User: How can a nanobody grip a site where charged and polar side chains are mixed in with greasy ones? Covering the greasy parts sheds water favorably, but any polar group buried along the way needs a new partner. My target is a predicted ester cyclase from Bacteroidota, possibly just one domain of it.

Target sequence: MTHKTVIASSAKEIVLSCVKAINEQDFKIARTFVDDDMQFIGVMGSRDGAQAYFDDMEKMKLKYDVKKAIAEGDDVCLLYDLQISGKTIFGCGWYHVEDEKITSLKVIFDPRPLL

Starting nanobody: EVQLVESGGGVVQPGGSLRLSCAASGFTVGRSILYWYRQAAGIERELIARIISGGTTVYVDSVKGRFTISRDNSENTMYLQMNSLRAEDTGLYYCAALVLWEGATTVESYWGQGTLVTVSS

The predicted pose of the binder on its target:
């Protein structure tokens, strides 16, 4: 039996809720956690604005297996395994949250399995 | 045990108002992300309103200015005030919560049973 207590961190909750919605392919919900002008900086390219970011996410249908979530103030770091093109890749996402919405995401992973 | 119990649905004429309630137990609404969804017959359910733990709200365009999501932390209850109701607002209204438990790396979702709103003359 487990007795759980709700975690108080607003930024971590927002980021994990967005990732959950992406995993469920519920992009309408996922979009509600993201600022319209969100900046995405990835290994393979960057996107300016939530629309451009979610256009890609809807096509890629990524599945995140979050291993660790660490928050400091309004910054959240997720460590995860990611399913891409039939491969599992370990990666890290640095999310920044303002006014309870994600305003930037920088992603780091080893791209060699995809090259 | 987590439960969400909706109430307040009913039959109302166009232009009328209803207030839906979602009473929660097993978690604290003030520390959770809360939604109202609706589902018309034959259509996928759609998000209509969301409130985050810090109080920020989001509404879909079709209800903006007519519906208000709110919560009362002392009663552990979320509300949806629906004004200027239209026939298109007819449907089953669900409340839902996303809860991040201590030590978890994913949030868990919980749903109410739904309460029926019928807007007809």
């Amino acid at each position: 039996m487990t007795h759980k207590t709700v975690i108080a961190s607003s930024a971590k909750e927002i980021v994990l809720s967005c990732v959950k919605a992406i995993n469920e392919q519920d992009f309408k919900i996922a979009r509600t956690f993201v600022d319209d002008d969100m900046q995405f900086i990835g290994v393979m390219g960057s996107r300016d604005g939530a629309q451009a970011y979610f256009d890609d996410m809807e096509k890629m249908k990524l599945k995140y297996d979050v291993k660790k979530a660490i928050a400091e103030g309004d910054d959240v770091c997720l460590l995860y395994d990611l399913q891409i093109s039939g491969k599992t890749i370990f990666g890290c996402g640095w999310y920044h949250v303002e006014d309870e919405k994600i305003t930037s995401l920088k992603v780091i992973f080893d791209p060699r399995p995809l090259l | 045990e987590v439960q969400l119990v909706e109430s307040g649905g009913g039959v109302v004429q166009p232009g009328g108002s209803l207030r839906l309630s979602c009473a929660a137990s097993g978690f604290t609404v003030g520390r959770s992300i809360l939604y109202w969804y609706r589902q018309a017959a034959g259509i996928e359910r759609e998000l209509i309103a969301r409130i985050i733990s810090g109080g920020t709200t989001v509404y879909v365009d079709s209800v903006k200015g007519r519906f208000t999501i709110s919560r009362d932390n002392s009663e552990n209850t979320m509300y949806l005030q629906m004004n200027s109701l239209r026939a298109e607002d007819t449907g089953l209204y669900y409340c839902a919560a996303l809860v991040l438990w201590e030590g978890a790396t994913t949030v868990e979702s919980y749903w109410g049973q739904g309460t029926l709103v019928t807007v007809s003359s």

Expert: The site spans helices, strands and loops, with target L16, I29, F33 and V66 lying among charged residues such as E13, K20 and E100. Numbering runs sequentially along each chain, not by an antibody scheme. All structures and outcomes here are computed predictions, not laboratory measurements. Each round changes the nanobody and is compared with the working design, the best one so far.

User: What does V107P in CDR3 do?

Expert: It is predicted to stabilize the complex, and it enters the working design. Valine and proline both rest against the target helix at L16, S17 and K20, so the contacts don't explain the gain. Proline restricts the backbone and might help shape the loop, but that is only an inference.

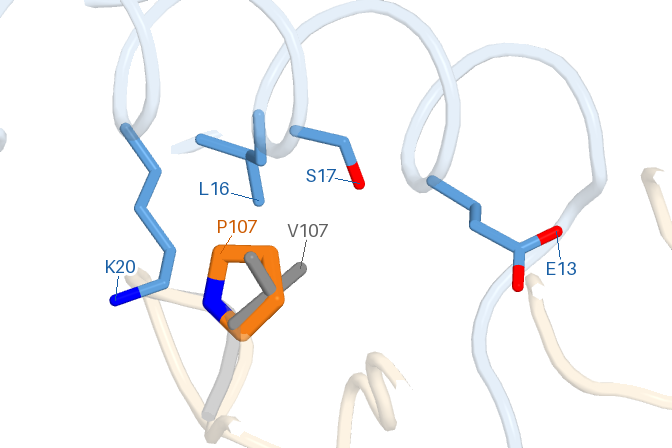
V107P beside target E13, L16, S17 and K20, with the old side chain gray, the new one orange and target residues blue. Dashes in these pictures mark polar contacts in a single prediction; the description keeps to bonds found in a majority of the models.

User: What about I52A and V58I together, in CDR2?

Expert: This version is expected to be a stronger binder, so both changes are kept. Alanine gives up the isoleucine's contacts with target I14 and F33 but stays against E100. At binder position 58, valine only grazes target T32, whereas isoleucine lies against T32 and K101.

Elsewhere, the backbone of binder G55 gains a hydrogen bond to target E100, and binder Y35 meets target I29. Binder R50 loses a hydrogen bond to target T32 and its packing against T32 and F33. A smaller residue 52 may let the loop settle around the glutamate, though this round cannot separate the two changes.

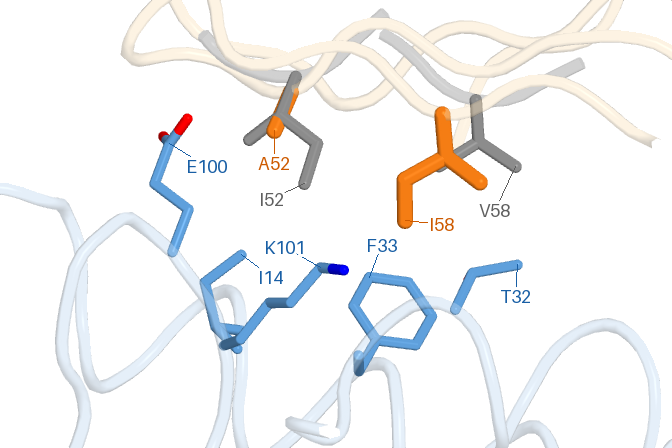
I52A and V58I with target I14, T32, F33, E100 and K101.

User: And I33Q in CDR1, combined with A52F?

Expert: The pair is predicted to destabilize the complex and is dropped. Glutamine keeps the contacts with target E13 and F33 and adds a hydrogen bond to S17, while phenylalanine reaches target I14 and F33 as well as E100. However, target E100 loses its bond to binder G55 and its packing with binder T56. The ring may displace that loop, or glutamine may be costly to bury, and either could outweigh the added contacts.

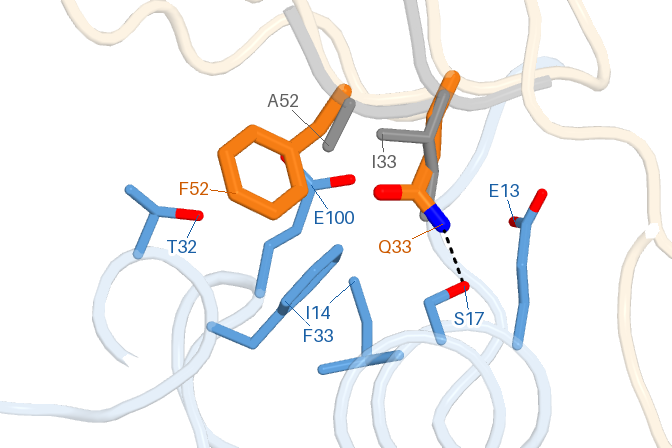
I33Q and A52F with target E13, I14, S17, T32, F33 and E100.

User: How does L98D in CDR3 fare?

Expert: A stronger binder is expected, and D98 joins the working design. Leucine lies against target K20, while aspartate only brushes E13, S17 and K20. A negative charge near that lysine may suit this polar patch, although no steady salt bridge appears. Other shifts could contribute: binder R31 bonds to the backbone of target V6, and binder R50 recovers its lost bond to target T32.

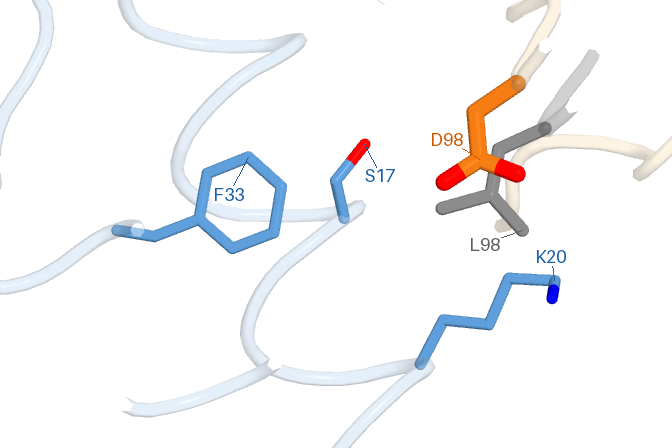
L98D with target S17, K20 and F33.

User: What happens with T56S in CDR2?

Expert: Predicted stability is about the same, so threonine stays. Both residues touch target E100 and hydrogen-bond to it through backbone and side chain, which suggests that threonine's methyl group adds little. Binder D98 gains a salt bridge with target K20 and binder R31 loses its bond to target V6, with no clear net effect.

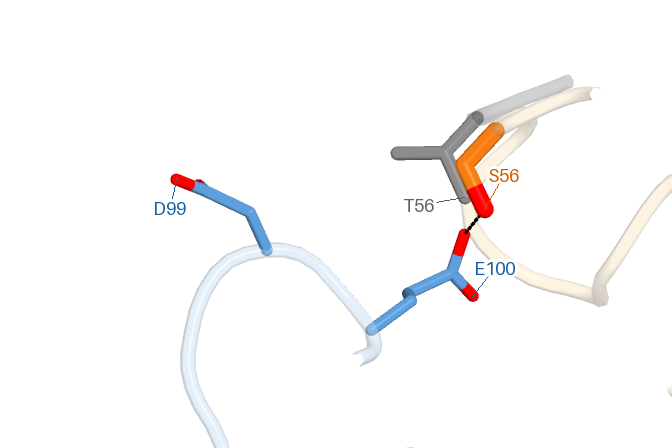
T56S with target D99 and E100.

User: And S109T in CDR3?

Expert: This change is predicted to stabilize the complex and is carried forward. Serine hydrogen-bonds to target K20, whereas threonine hardly reaches it, so the local contact doesn't account for the result. The benefit may be indirect, since binder D98 now bonds to target S17 and binder I33 meets target I14. Meanwhile, contacts with target K4, V6 and A8 fall away.

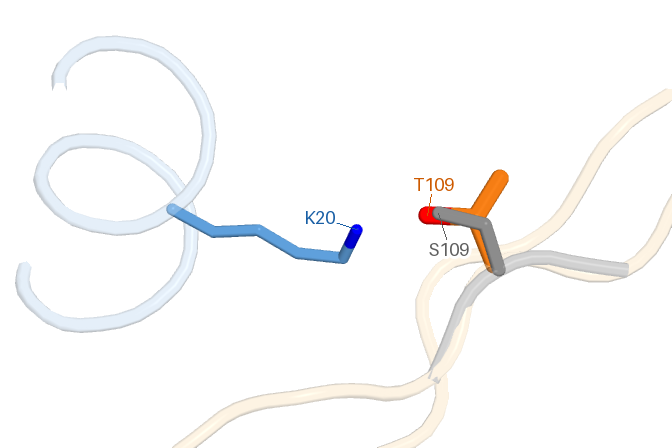
S109T with target K20.

User: What does I58L do?

Expert: It is expected to bind about equally well, and the working design keeps isoleucine. Leucine still lies against target T32 but loses K101, so that lysine contact appears to be worth little.

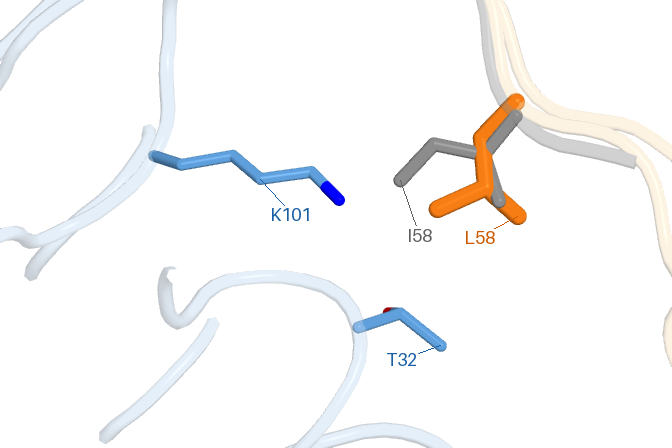
I58L with target T32 and K101.

User: And I58V, which restores the starting residue?

Expert: Predicted stability again holds level, and I58 stays. Valine keeps target T32 and loses K101, while binder R50 stops packing against T32. This points to I52A as the likelier source of the earlier joint gain, although the surrounding design has changed since then.

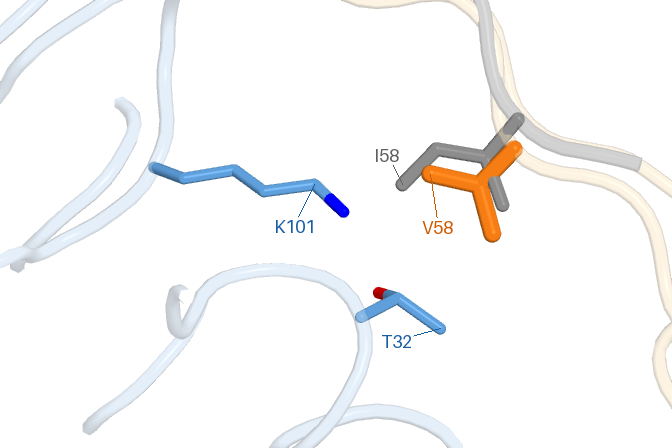
I58V with target T32 and K101.

User: What about T105P in CDR3?

Expert: Proline here is predicted to destabilize the complex, so it is set aside. Threonine sits against target V66, in a strand, and hydrogen-bonds to its backbone. Proline has neither a hydroxyl nor a backbone NH to donate, and it only skims target L16 and V66. The missing bond is a plausible cause.

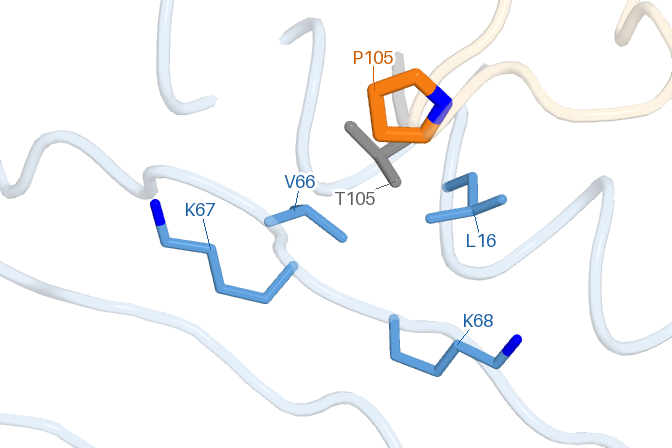
T105P with target L16, V66, K67 and K68.

User: How does T105F compare with the working design?

Expert: It is expected to be a weaker binder, and threonine remains. Phenylalanine spreads along target V66, K67, K68 and A69, but the hydrogen bond to the V66 backbone is gone. Covering more of the strand apparently cannot replace that polar link.

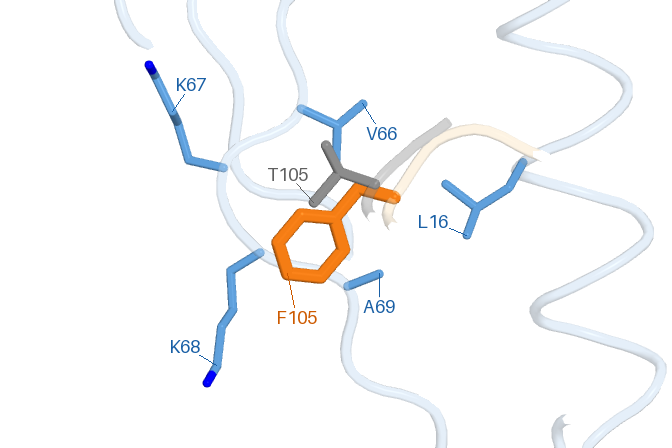
T105F with target L16, V66, K67, K68 and A69.

User: What does T56S do now that T109 is present?

Expert: It is predicted to neither stabilize nor destabilize the complex appreciably, so T56 stays. Serine again reproduces threonine's bonds and packing with target E100, consistent with either small hydroxyl side chain serving here.

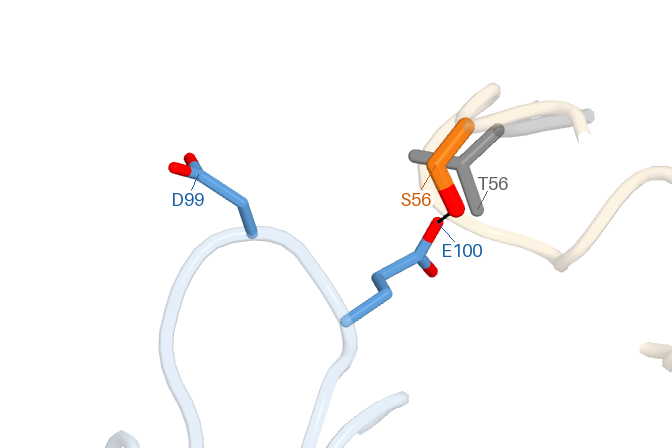
T56S beside target D99 and E100.

User: And going back to valine with P107V?

Expert: Expected binding is essentially unchanged, and proline is retained. Both residues cover target L16, S17 and K20. Proline's earlier advantage doesn't show in this background, perhaps because the later CDR3 changes make it redundant, but the contacts offer no explanation.

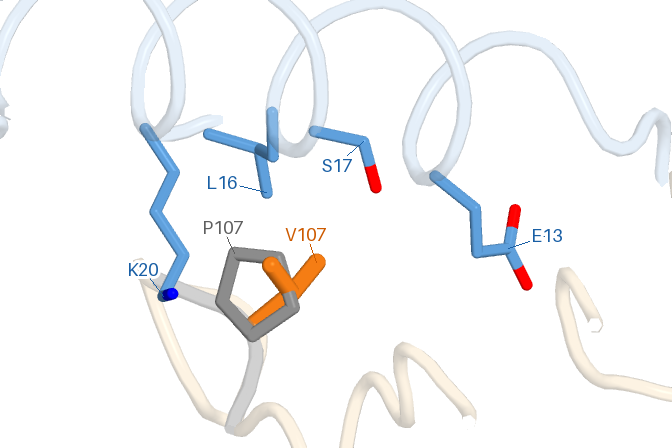
P107V with target E13, L16, S17 and K20.

User: What comes of I33W in CDR1?

Expert: A much weaker binder is expected, so isoleucine stays. Tryptophan touches the same target residues, E13, I14 and F33, but contacts suffer elsewhere. Binder Y37 leaves target I29, and target E100 loses both its packing with binder A52 and its bond to binder G55. The large ring probably doesn't fit and pushes neighboring parts of the interface apart.

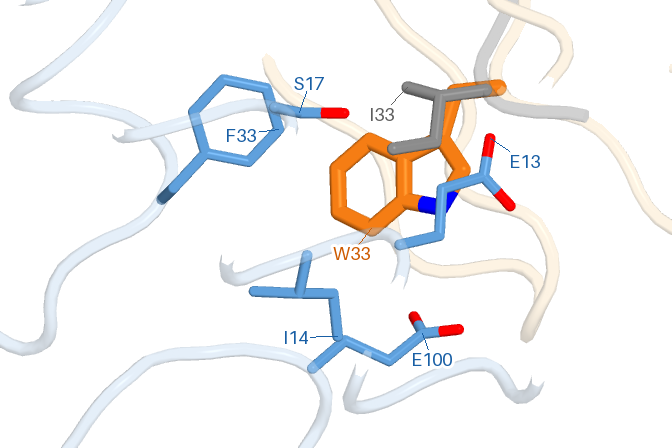
I33W with target E13, I14, S17, F33 and E100.

User: How about D98Q together with T105I?

Expert: Together they are predicted to destabilize the complex greatly, and neither is kept. Glutamine loses aspartate's charge and its bond to target S17, making only glancing contact with E13, S17, K20 and F33. Isoleucine stays against target V66 but, like proline and phenylalanine, makes no bond to its backbone. Binder R50 also loses a bond to target T32. The cost cannot be divided between the two changes.

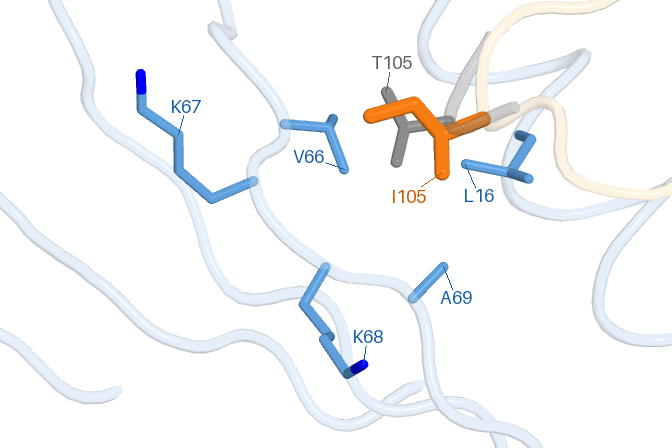
T105I with target L16, V66, K67, K68 and A69.

User: What does T106K in CDR3 do?

Expert: The lysine version is expected to be a weaker binder and is not adopted. Threonine scarcely meets target K20, whereas lysine lies against it. Bringing two positive side chains together may be the cost, even though binder S53 gains a bond to target E100 and binder W101 picks up target K4 and V6.

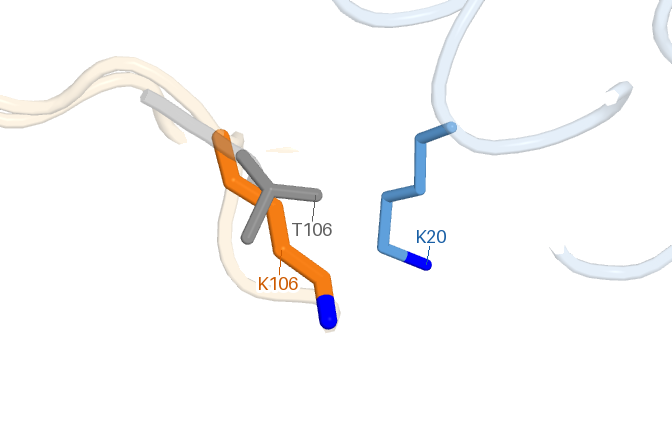
T106K with target K20.

User: And Y35V in CDR1 with G55K in CDR2?

Expert: This pair is predicted to destabilize the complex severely, leaving the working design as it is. Tyrosine lightly touches target F33, and valine has no lasting target contact. Lysine loses glycine's backbone bond to target E100 and only grazes it, despite their opposite charges. Binder D98 also loses its bond to target S17. Glycine may allow a turn that lysine disfavors, or tyrosine may support the nearby loops, but neither change is tested alone.

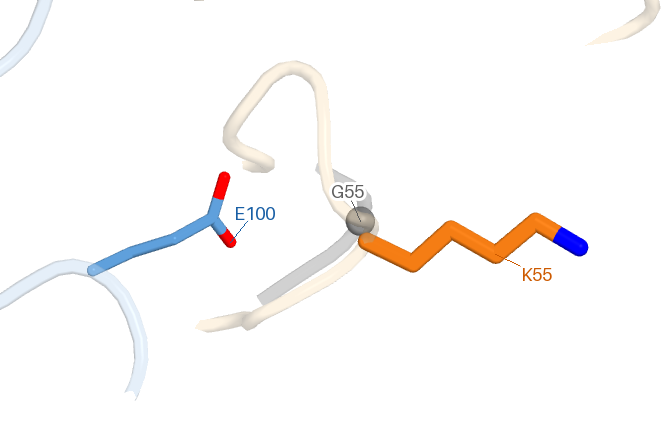
G55K with target E100.

User: Which design is best overall, and what does this target want from a binder?

Expert: The best design carries I52A, V58I, L98D, V107P and S109T. It is expected to be a much stronger binder than the start, and its interface is predicted with confidence.

Final sequence: EVQLVESGGGVVQPGGSLRLSCAASGFTVGRSILYWYRQAAGIERELIARIASGGTTIYVDSVKGRFTISRDNSENTMYLQMNSLRAEDTGLYYCAADVLWEGATTPETYWGQGTLVTVSS

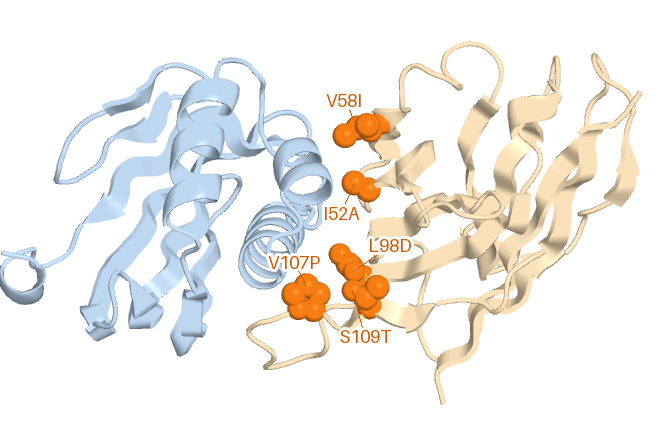
The whole final complex, with the target pale blue, the binder pale orange and the side chains that differ from the start as orange spheres.

The predictions favor a compact CDR2 that holds target E100 with backbone hydrogen bonds from binder S53 through T56. That goes with a small alanine at 52, glycine at 55, and threonine or serine at 56. In CDR3, they favor threonine at 105, bonded to the backbone of target V66, and aspartate at 98, bonded to target S17 near K20. Threonine is preferred to serine at 109, perhaps indirectly.

Around these polar links, they favor moderately sized nonpolar side chains: binder I33 against target E13, I14 and F33, binder L100 against target K12, E13 and L16, and proline or valine at 107 against the same helix. Isoleucine, leucine and valine all serve at binder position 58. Binder R50 bonds to target T32, and framework residues Y37 and L47 cover target I29, though these positions and L100 are never varied.

The predictions disfavor tryptophan at binder position 33, lysine at 106 beside target K20, and replacements at 105 that give up the hydrogen bond. Phenylalanine at 52, lysine at 55, valine at 35 and glutamine at 33 or 98 are also suspect, on the evidence of paired changes only. Overall, they favor preserving a close fit and well-placed hydrogen bonds over adding bulk to touch more of the target.